The target is a type II toxin-antitoxin system RelE/ParE family toxin from Brevundimonas.

Target sequence: MSSKPIRQRPAAIDDHDAVVDYYLEQSGNGLATRFSAALKDAFERIGCNPGVGSRLVGDHCGLPGLRTWPVSGFPYLVCYFDTSDYIDVLRILHGARDLDALLADPPEGMDQA

Starting nanobody (VHH) binder, numbered sequentially along the chain: EVQLVESGGGVVQPGRSLRLSCAASGFTFRIYIDHWVRQAPGKGLEWIGNINRRGIINYNPSLKSLVTISRDDSTNTLYLQMNSLRAEDTAIYYCAREYLLISGDWISYETSWGKGTLVTVSS

Here is the predicted structure of the unmutated complex.
């Protein structure tokens, strides 16, 4: 048995695209490529062991069951729920900038970082 | 780095109350949660409860009626109030701070543990 499938919500796909655009503007292709590779590695790790993510952020935000796992070498967290059938990737958030917005209020009308 | 120092342990008679303290020092992270955990002789670790940065408290259901967790943010000190102590409450009591370490270049989860304080409940 290999791993649980990863499903990204539209906001997580948008988050990934935004991070790639940011690194392309700041540093060109090299860093953007390394980010996407690190993200893929994070997804593979989560799919193989869904319990690897910490509940610290979820408990702080009042979002029971939410887990977060770092994108290795980058200040980004994969935010996900472990469902019975798949990994539900909610967001890919910058730990300093984006996470504060999520932690401050319920997500009503604030789905973006 | 975060450092934690527990105090307030000692020998106490059954039925009495005891308050343990955990003084935290070092850098204060934006997101953290503080735990109380104990280990009775020859047993595994038993989670007592936690309190997050926002002040939300959770307890081990089997201990909820016996303990109260609080924190004084002005002194960065965590407290565990224990009532109606029994011989089975004899243990080393630890505090731990779990926190999110954020750099401009990376992010990680860390946990710092105190060295523990011994509570002996004996008649």
């Amino acid at each position: 048995m290999s791993s649980k499938p990863i499903r990204q919500r539209p906001a997580a796909i948008d988050d990934h695209d935004a991070v790639v655009d940011y690194y392309l503007e700041q540093s060109g292709n090299g860093l953007a490529t390394r980010f996407s590779a690190a993200l893929k590695d994070a997804f593979e790790r989560i799919g193989c062991n869904p319990g690897v993510g910490s509940r610290l952020v979820g408990d702080h935000c009042g979002l029971p069951g939410l887990r977060t796992w770092p994108v290795s070498g980058f200040p980004y967290l994969v935010c996900y729920f472990d469902t019975s059938d798949y990994i539900d990737v909610l967001r890919i958030l910058h730990g300093a900038r984006d996470l504060d917005a999520l932690l401050a209020d319920p997500p009503e009308g604030m789905d973006q970082a | 780095e975060v450092q934690l120092v527990e105090s307030g342990g000692g020998v106490v008679q059954p039925g009495r109350s005891l308050r343990l303290s955990c003084a935290a020092s070092g850098f204060t992270f934006r997101i953290y949660i503080d735990h109380w955990v104990r280990q009775a002789p020859g047993k595994g670790l038993e989670w007592i409860g936690n309190i997050n940065r926002r002040g939300i408290i959770n307890y081990n259901p089997s201990l909820k009626s016996l303990v109260t967790i609080s924190r004084d943010d002005s002194t960065n000190t965590l407290y565990l109030q224990m009532n109606s102590l029994r011989a089975e409450d004899t243990a080393i009591y630890y505090c731990a701070r779990e926190y999110l370490l954020i750099s401009g270049d990376w992010i990680s989860y860390e946990t710092s543990w105190g060295k523990g304080t011994l509570v002996t409940v004996s008649s």

All structures and outcomes here are computed predictions, not laboratory measurements.

In round 1, with I102->F and S103->D, the binder's predicted hold on the target loosens. In the starting design, I102 of CDR3 rests against target G95 and A96, while S103 only grazes target P75. The variant cannot be placed reliably on the target, so its contacts are unknown. A phenyl ring may be too bulky so near the target backbone, but the added charge could also be responsible. The starting sequence remains the working design.

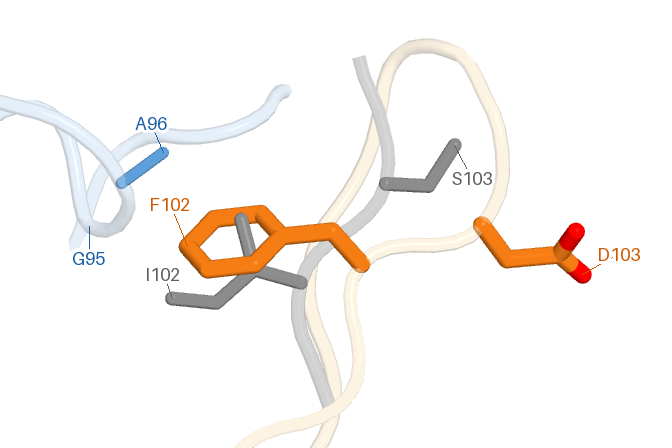
I102->F and S103->D are shown with target G95 and A96, with old side chains in gray, new ones in orange and target residues in blue. These views use one predicted model apiece and draw its polar contacts as dashes; some don't hold up in repeat predictions, and the text doesn't count them.

In round 2, the R54->Y variant's modelled grip on the target is looser than before. R54, in CDR2, lies against target H60 and hydrogen bonds to its backbone. No dependable arrangement emerges for the variant, but a rigid ring plausibly cannot reach the backbone as the long, flexible arginine does. R54 is retained.

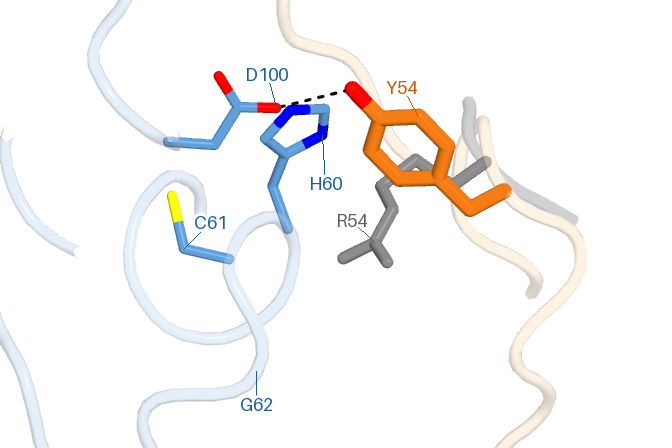
R54->Y is shown beside target H60, C61, G62 and D100.

In round 3, R54->L with S103->L is predicted to impair binding severely. Leucine at position 54 cannot supply the side-chain hydrogen bond to target H60, and leucine at 103 adds nonpolar bulk where serine just reaches target P75. The variant's position on the target is uncertain, and this round cannot divide the loss between the mutations. Neither is kept.

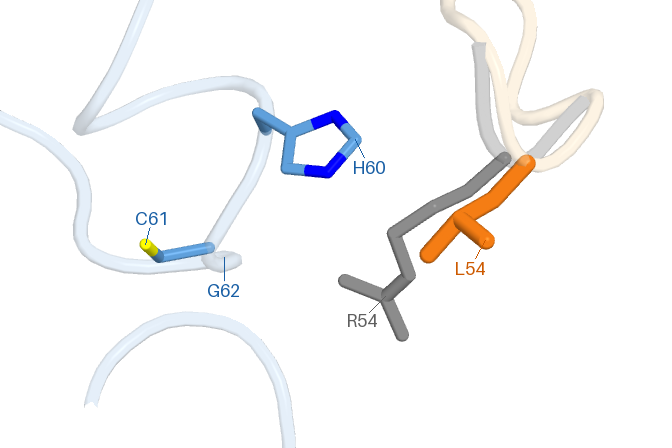
R54->L is shown near target H60, C61 and G62, with the variant laid onto the working design's pose.

In round 4, computed binding of the target deteriorates after D105->I. This CDR3 aspartate sits at the fringe of target G73, F74 and P75. Such light contact does not explain the loss, and the variant gives no trustworthy complex to inspect. One possibility is that a β-branched, nonpolar residue disfavors the shape of the binder's loop. The mutation is dropped.

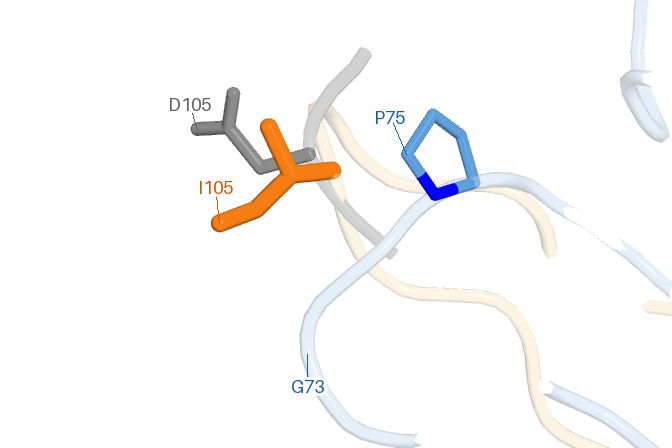
D105->I is shown with target G73 and P75.

In round 5, N52->D with Y109->R weakens predicted binding. N52 of CDR2 is only marginally in contact with target D59 and H60, whereas Y109 of CDR3 nestles among target S54, L56, T68, P70 and L77 and hydrogen bonds to T68. The new contacts are unresolved. Arginine may suit this largely nonpolar patch poorly, and aspartate may be repelled by target D59. The working design is unchanged.

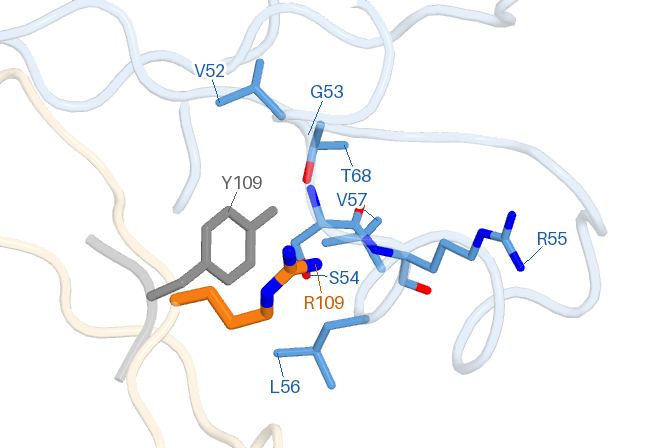
Y109->R is shown near target S54, R55, L56, V57 and T68, with the variant laid onto the working design's pose.

In round 6, with G104->W, the binder's hold on the target is expected to loosen. G104, in CDR3, only skims target P75, and the variant settles into no clear binding mode. The contacts offer little explanation, although a large indole could be hard to accommodate in this part of the loop. Glycine stays.

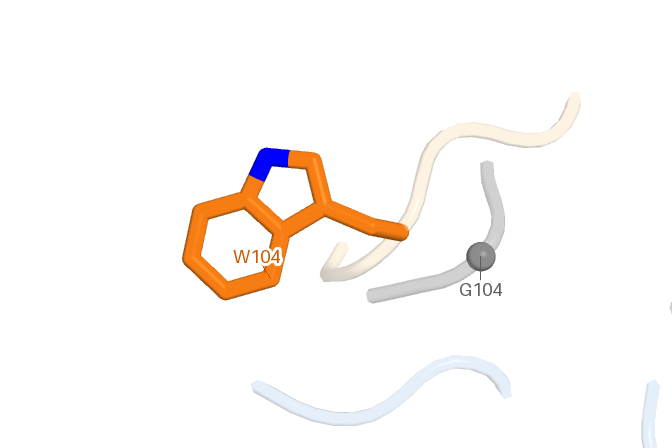
G104->W is shown with no target residue close enough to be drawn.

In round 7, the variant carrying R30->N and I31->R has a far looser predicted grip than the working design. Both positions are in CDR1, where R30 brushes target H60 and A96 and I31 presses against target L56 and H60. Trading a hydrophobic contact for a long, charged side chain is a plausible cost, but the mutations are not separated and the variant has no reliable placement. Both are discarded.

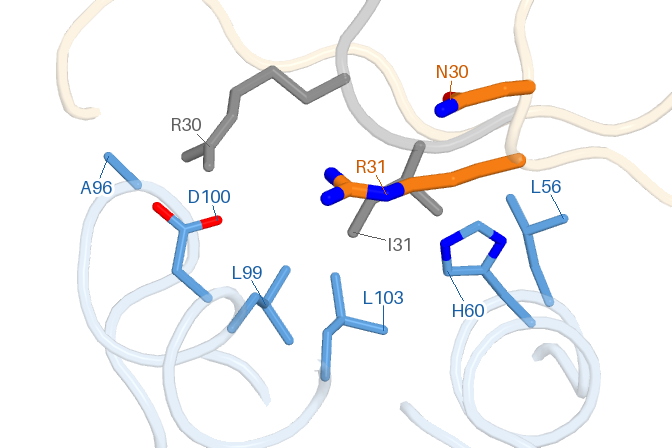
R30->N and I31->R are shown with target L56, H60, A96 and L99.

In round 8, I31->L with I102->T probably impairs binding, according to the prediction. Leucine remains hydrophobic but shifts the branch point of the side chain facing target L56 and H60. Threonine remains β-branched but brings a hydroxyl to the position facing target G95 and A96. With the new complex ill defined, either shape or polarity could be the cause. Both isoleucines remain.

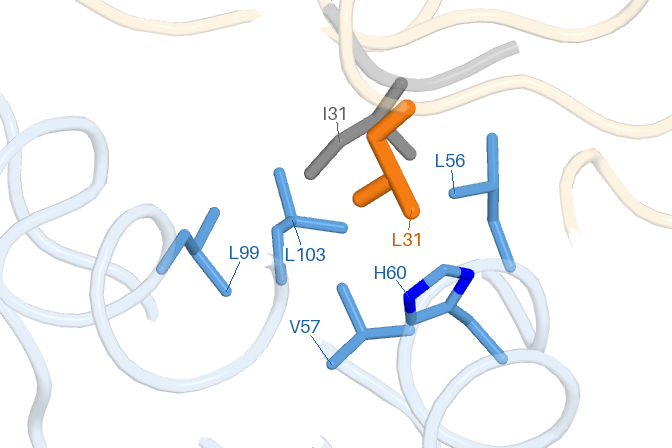
I31->L is shown among target L56, V57, H60, L99 and L103.

In round 9, modelled binding deteriorates sharply after Y99->N and I107->P. In the working design's CDR3, Y99 makes only glancing contact with target L56, while I107 sits against target P70, P75 and L77. Proline offers less reach toward that hydrophobic patch and restricts the backbone, and losing the tyrosine ring could unsettle the loop as well. No convincing complex is available to test either idea, and the pair is set aside.

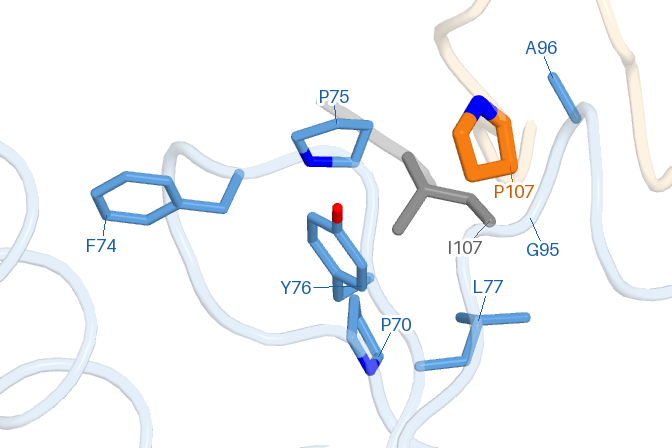
I107->P is shown with target P70, F74, P75, Y76 and L77.

In round 10, Y99->L alone weakens computed binding. The tyrosine's faint contact with target L56 does not account for this, and the leucine's contacts cannot be determined. Since a hydrophobic replacement is not enough, Y99 may help support CDR3 through its ring or hydroxyl. It stays in the working design.

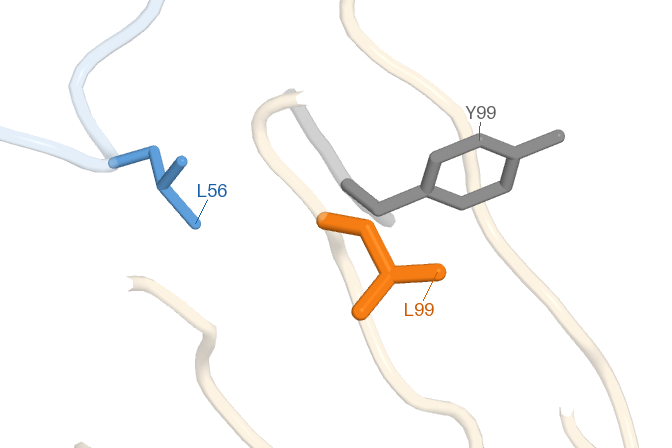
Y99->L is shown beside target L56.

In round 11, with R30->K and I102->Q, the predicted hold on the target loosens greatly. Lysine preserves the positive charge near target H60 and A96, while glutamine puts a polar amide where isoleucine covers target G95 and A96. The second is the larger chemical change, but neither is tested alone and the variant's docking is uncertain. Neither is carried forward.

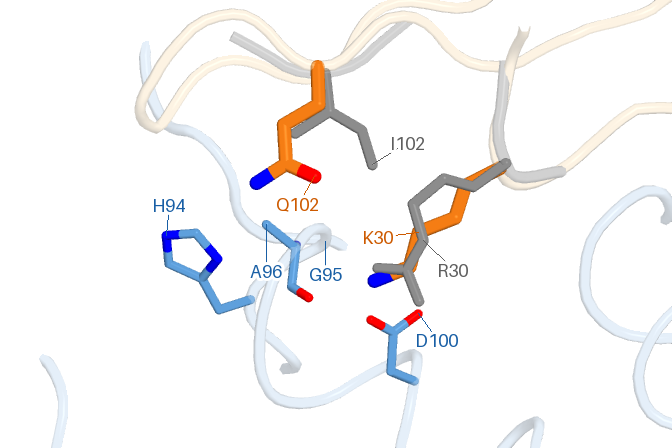
R30->K and I102->Q are shown near target H94, G95, A96 and D100, with the variant laid onto the working design's pose.

In round 12, the variant with D105->V and I107->W is computed to grip the target much more loosely. Valine, like the isoleucine of round 4, places a β-branched, nonpolar residue beside the target's G73 to P75 loop. Tryptophan may be too large for the space that I107 fills against target P70, P75 and L77. Both ideas are inferences from the old contacts, because the new ones are unclear. The pair is rejected.

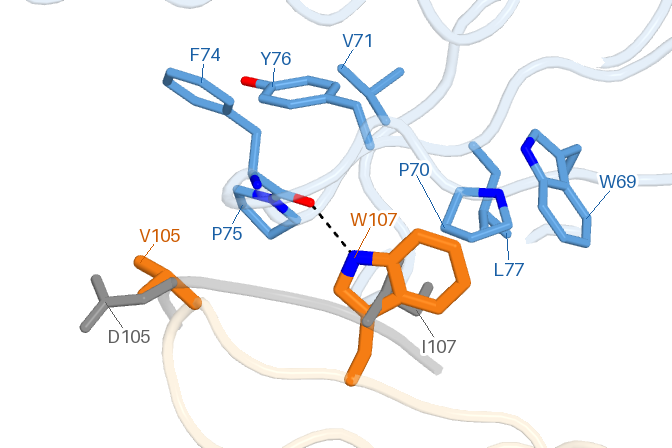
D105->V and I107->W are shown with target W69, P70, F74, P75, Y76 and L77.

In round 13, Y109->H is expected to improve binding. Histidine keeps the tyrosine's contacts with target S54, L56, T68 and P70, including a hydrogen bond to T68, and gives up the contact with target L77. The gain therefore does not come from any added partner at this position. A smaller ring that can still hydrogen bond may simply fit more comfortably. H109 enters the working design.

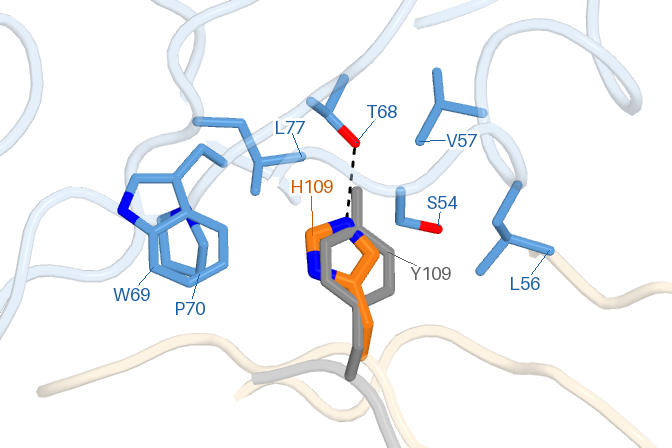
Y109->H is shown among target S54, L56, T68, P70 and L77.

In round 14, predicted binding of the target improves after I33->V and I57->T. In CDR1, I33 lies against target L56 and D59, and the shorter valine keeps these and also meets H60. Binder position 57, in CDR2, has no consistent target contact before or after. Elsewhere, binder N50 and N58 gain hydrogen bonds to target D59, while binder R30 loses one to the backbone of target R97. Binder L100 and I107 also lose contact with target L77 and P70, respectively. The smaller valine may let CDR2 approach the target helix, though the threonine could contribute indirectly. Both mutations are carried forward.

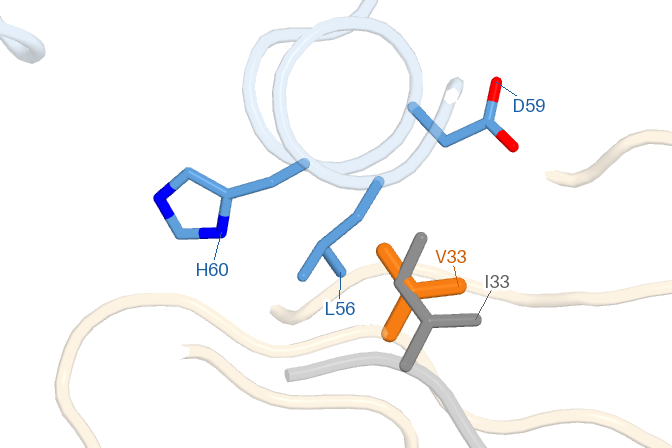
I33->V is shown with target L56, D59 and H60.

In round 15, I102->V with G104->P greatly improves modelled binding. Locally little changes: valine covers target G95 and A96 as isoleucine does, and proline, like glycine, only grazes target P75. However, binder L100 and I107 regain their contacts with target L77 and P70, and H109 picks up its hydrogen bond to target T68 again, while N52 no longer leans on target H60. Proline may stiffen CDR3 in a suitable shape, and valine may let it sit closer, but their shares cannot be separated. Both join the working design.

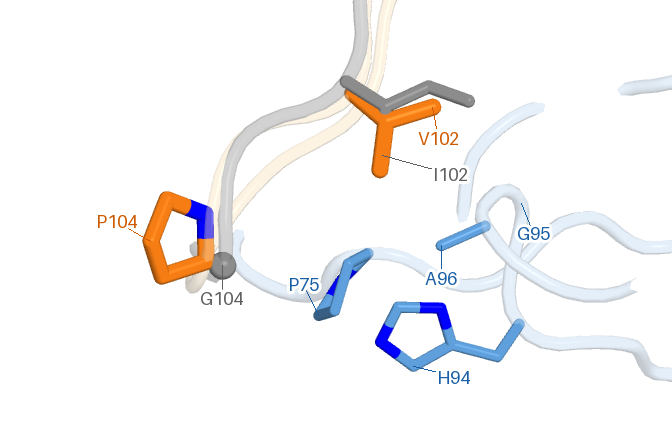
I102->V and G104->P are shown with target P75, H94, G95 and A96.

In round 16, with I107->M, the binder's computed hold loosens markedly. Methionine still meets target P75 and L77 but exchanges P70 for Y76. Its neighbors in the binder lose contacts too: L100 with target L77, H109 with target S54, and D105 its backbone-to-backbone hydrogen bond with target F74. Hydrophobicity alone appears insufficient here. The compact, branched isoleucine may keep CDR3 seated, which would also fit the proline and tryptophan variants. I107 is retained.

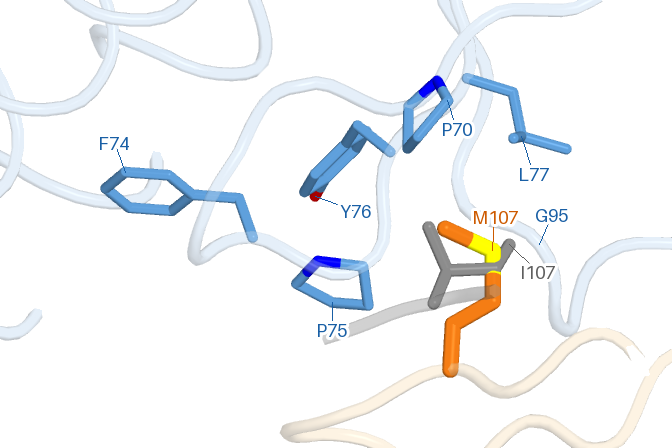
I107->M is shown among target P70, F74, P75, Y76 and L77.

In round 17, the variant with R30->S and V102->I has a looser predicted grip than before. In the working design, R30 now forms a salt bridge with target D98, whereas the short, neutral serine merely brushes target H60. Isoleucine at 102 keeps the contacts with target G95 and A96. Elsewhere, binder Y32 and N52 gain contacts with target H60 and I107 shifts from target P70 to Y76, while L100 and H109 stop packing against target L77 and T68, respectively. The lost charge pair, a shifted CDR3 or both could be responsible. Neither mutation is kept.

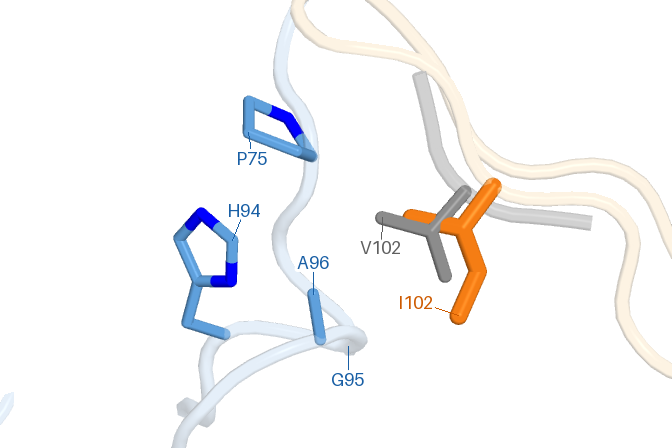
V102->I is shown with target P75, H94, G95 and A96.

In round 18, R54->L on its own is predicted to impair binding. At this stage the arginine hydrogen bonds to the backbone of target C61, and leucine makes no lasting contact with the target. A new hydrogen bond from the backbone of binder Y32 to target H60 evidently does not compensate. Together with rounds 2 and 3, this suggests that position 54 needs a long hydrogen-bond donor. R54 stays.

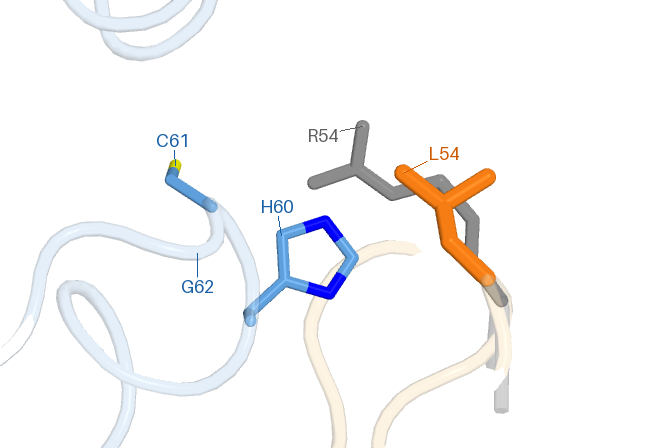
R54->L is shown beside target H60, C61 and G62.

In round 19, computed binding remains comparable after Y32->F. Either ring at this CDR1 position makes only slight contact with target L56 and H60, and in the variant binder N52 also comes to rest against H60. The tyrosine hydroxyl seems to contribute little. The working design keeps Y32.

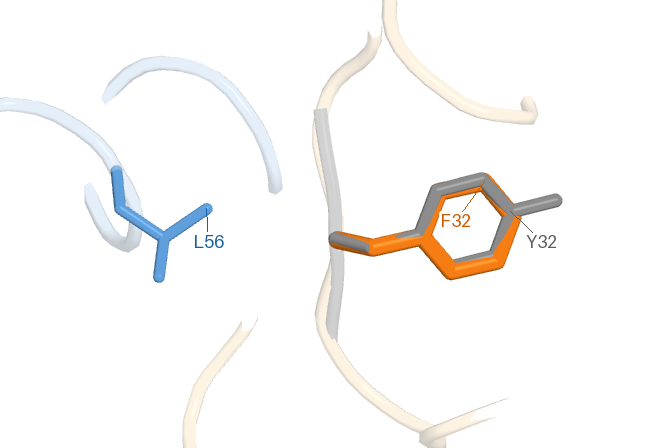
Y32->F is shown beside target L56.

The best design overall is the working design from round 15. It carries I33->V, I57->T, I102->V, G104->P and Y109->H, has a confidently modelled interface, and is predicted to bind far better than the starting design.

Final sequence: EVQLVESGGGVVQPGRSLRLSCAASGFTFRIYVDHWVRQAPGKGLEWIGNINRRGITNYNPSLKSLVTISRDDSTNTLYLQMNSLRAEDTAIYYCAREYLLVSPDWISHETSWGKGTLVTVSS

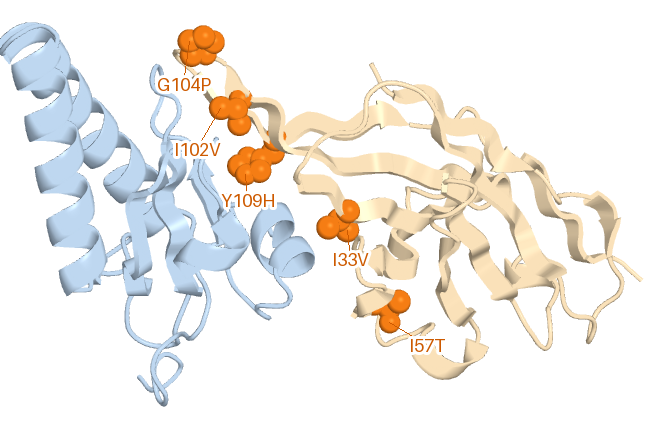
The whole final complex is shown with the target in pale blue, the binder in pale orange and the side chains that differ from the start as orange spheres.

The predictions favor a binder that covers this target's nonpolar surfaces with compact side chains. Binder I31 and V33 lie on the target helix at L56 and H60, and binder L100 spans target L56 and L77. A small, branched hydrophobic residue at binder position 102 suits target G95 and A96, although that position is only ever changed alongside another. Single mutations give firmer support for isoleucine at 107, against target P70, P75 and L77, and for histidine at 109, where a modest ring both packs and hydrogen bonds to target T68.

Around this core, the favored design places polar partners: binder R30 pairs with target D98, N50 with target D59, N52 with the backbone of target D59 and H60, R54 with the backbone of target C61, and E98 with target S54. In CDR3 it keeps Y99 and also D105, whose backbone bonds to that of target F74, and it combines P104 with V102. Binder position 32 accepts either tyrosine or phenylalanine.

The predictions disfavor leucine or tyrosine at binder position 54, leucine at 99, tryptophan at 104, isoleucine at 105 and methionine at 107. With less certainty, because the mutations come in pairs, they also argue against replacing R30 or I31, larger or polar residues at 102, proline or tryptophan at 107, and arginine at 109.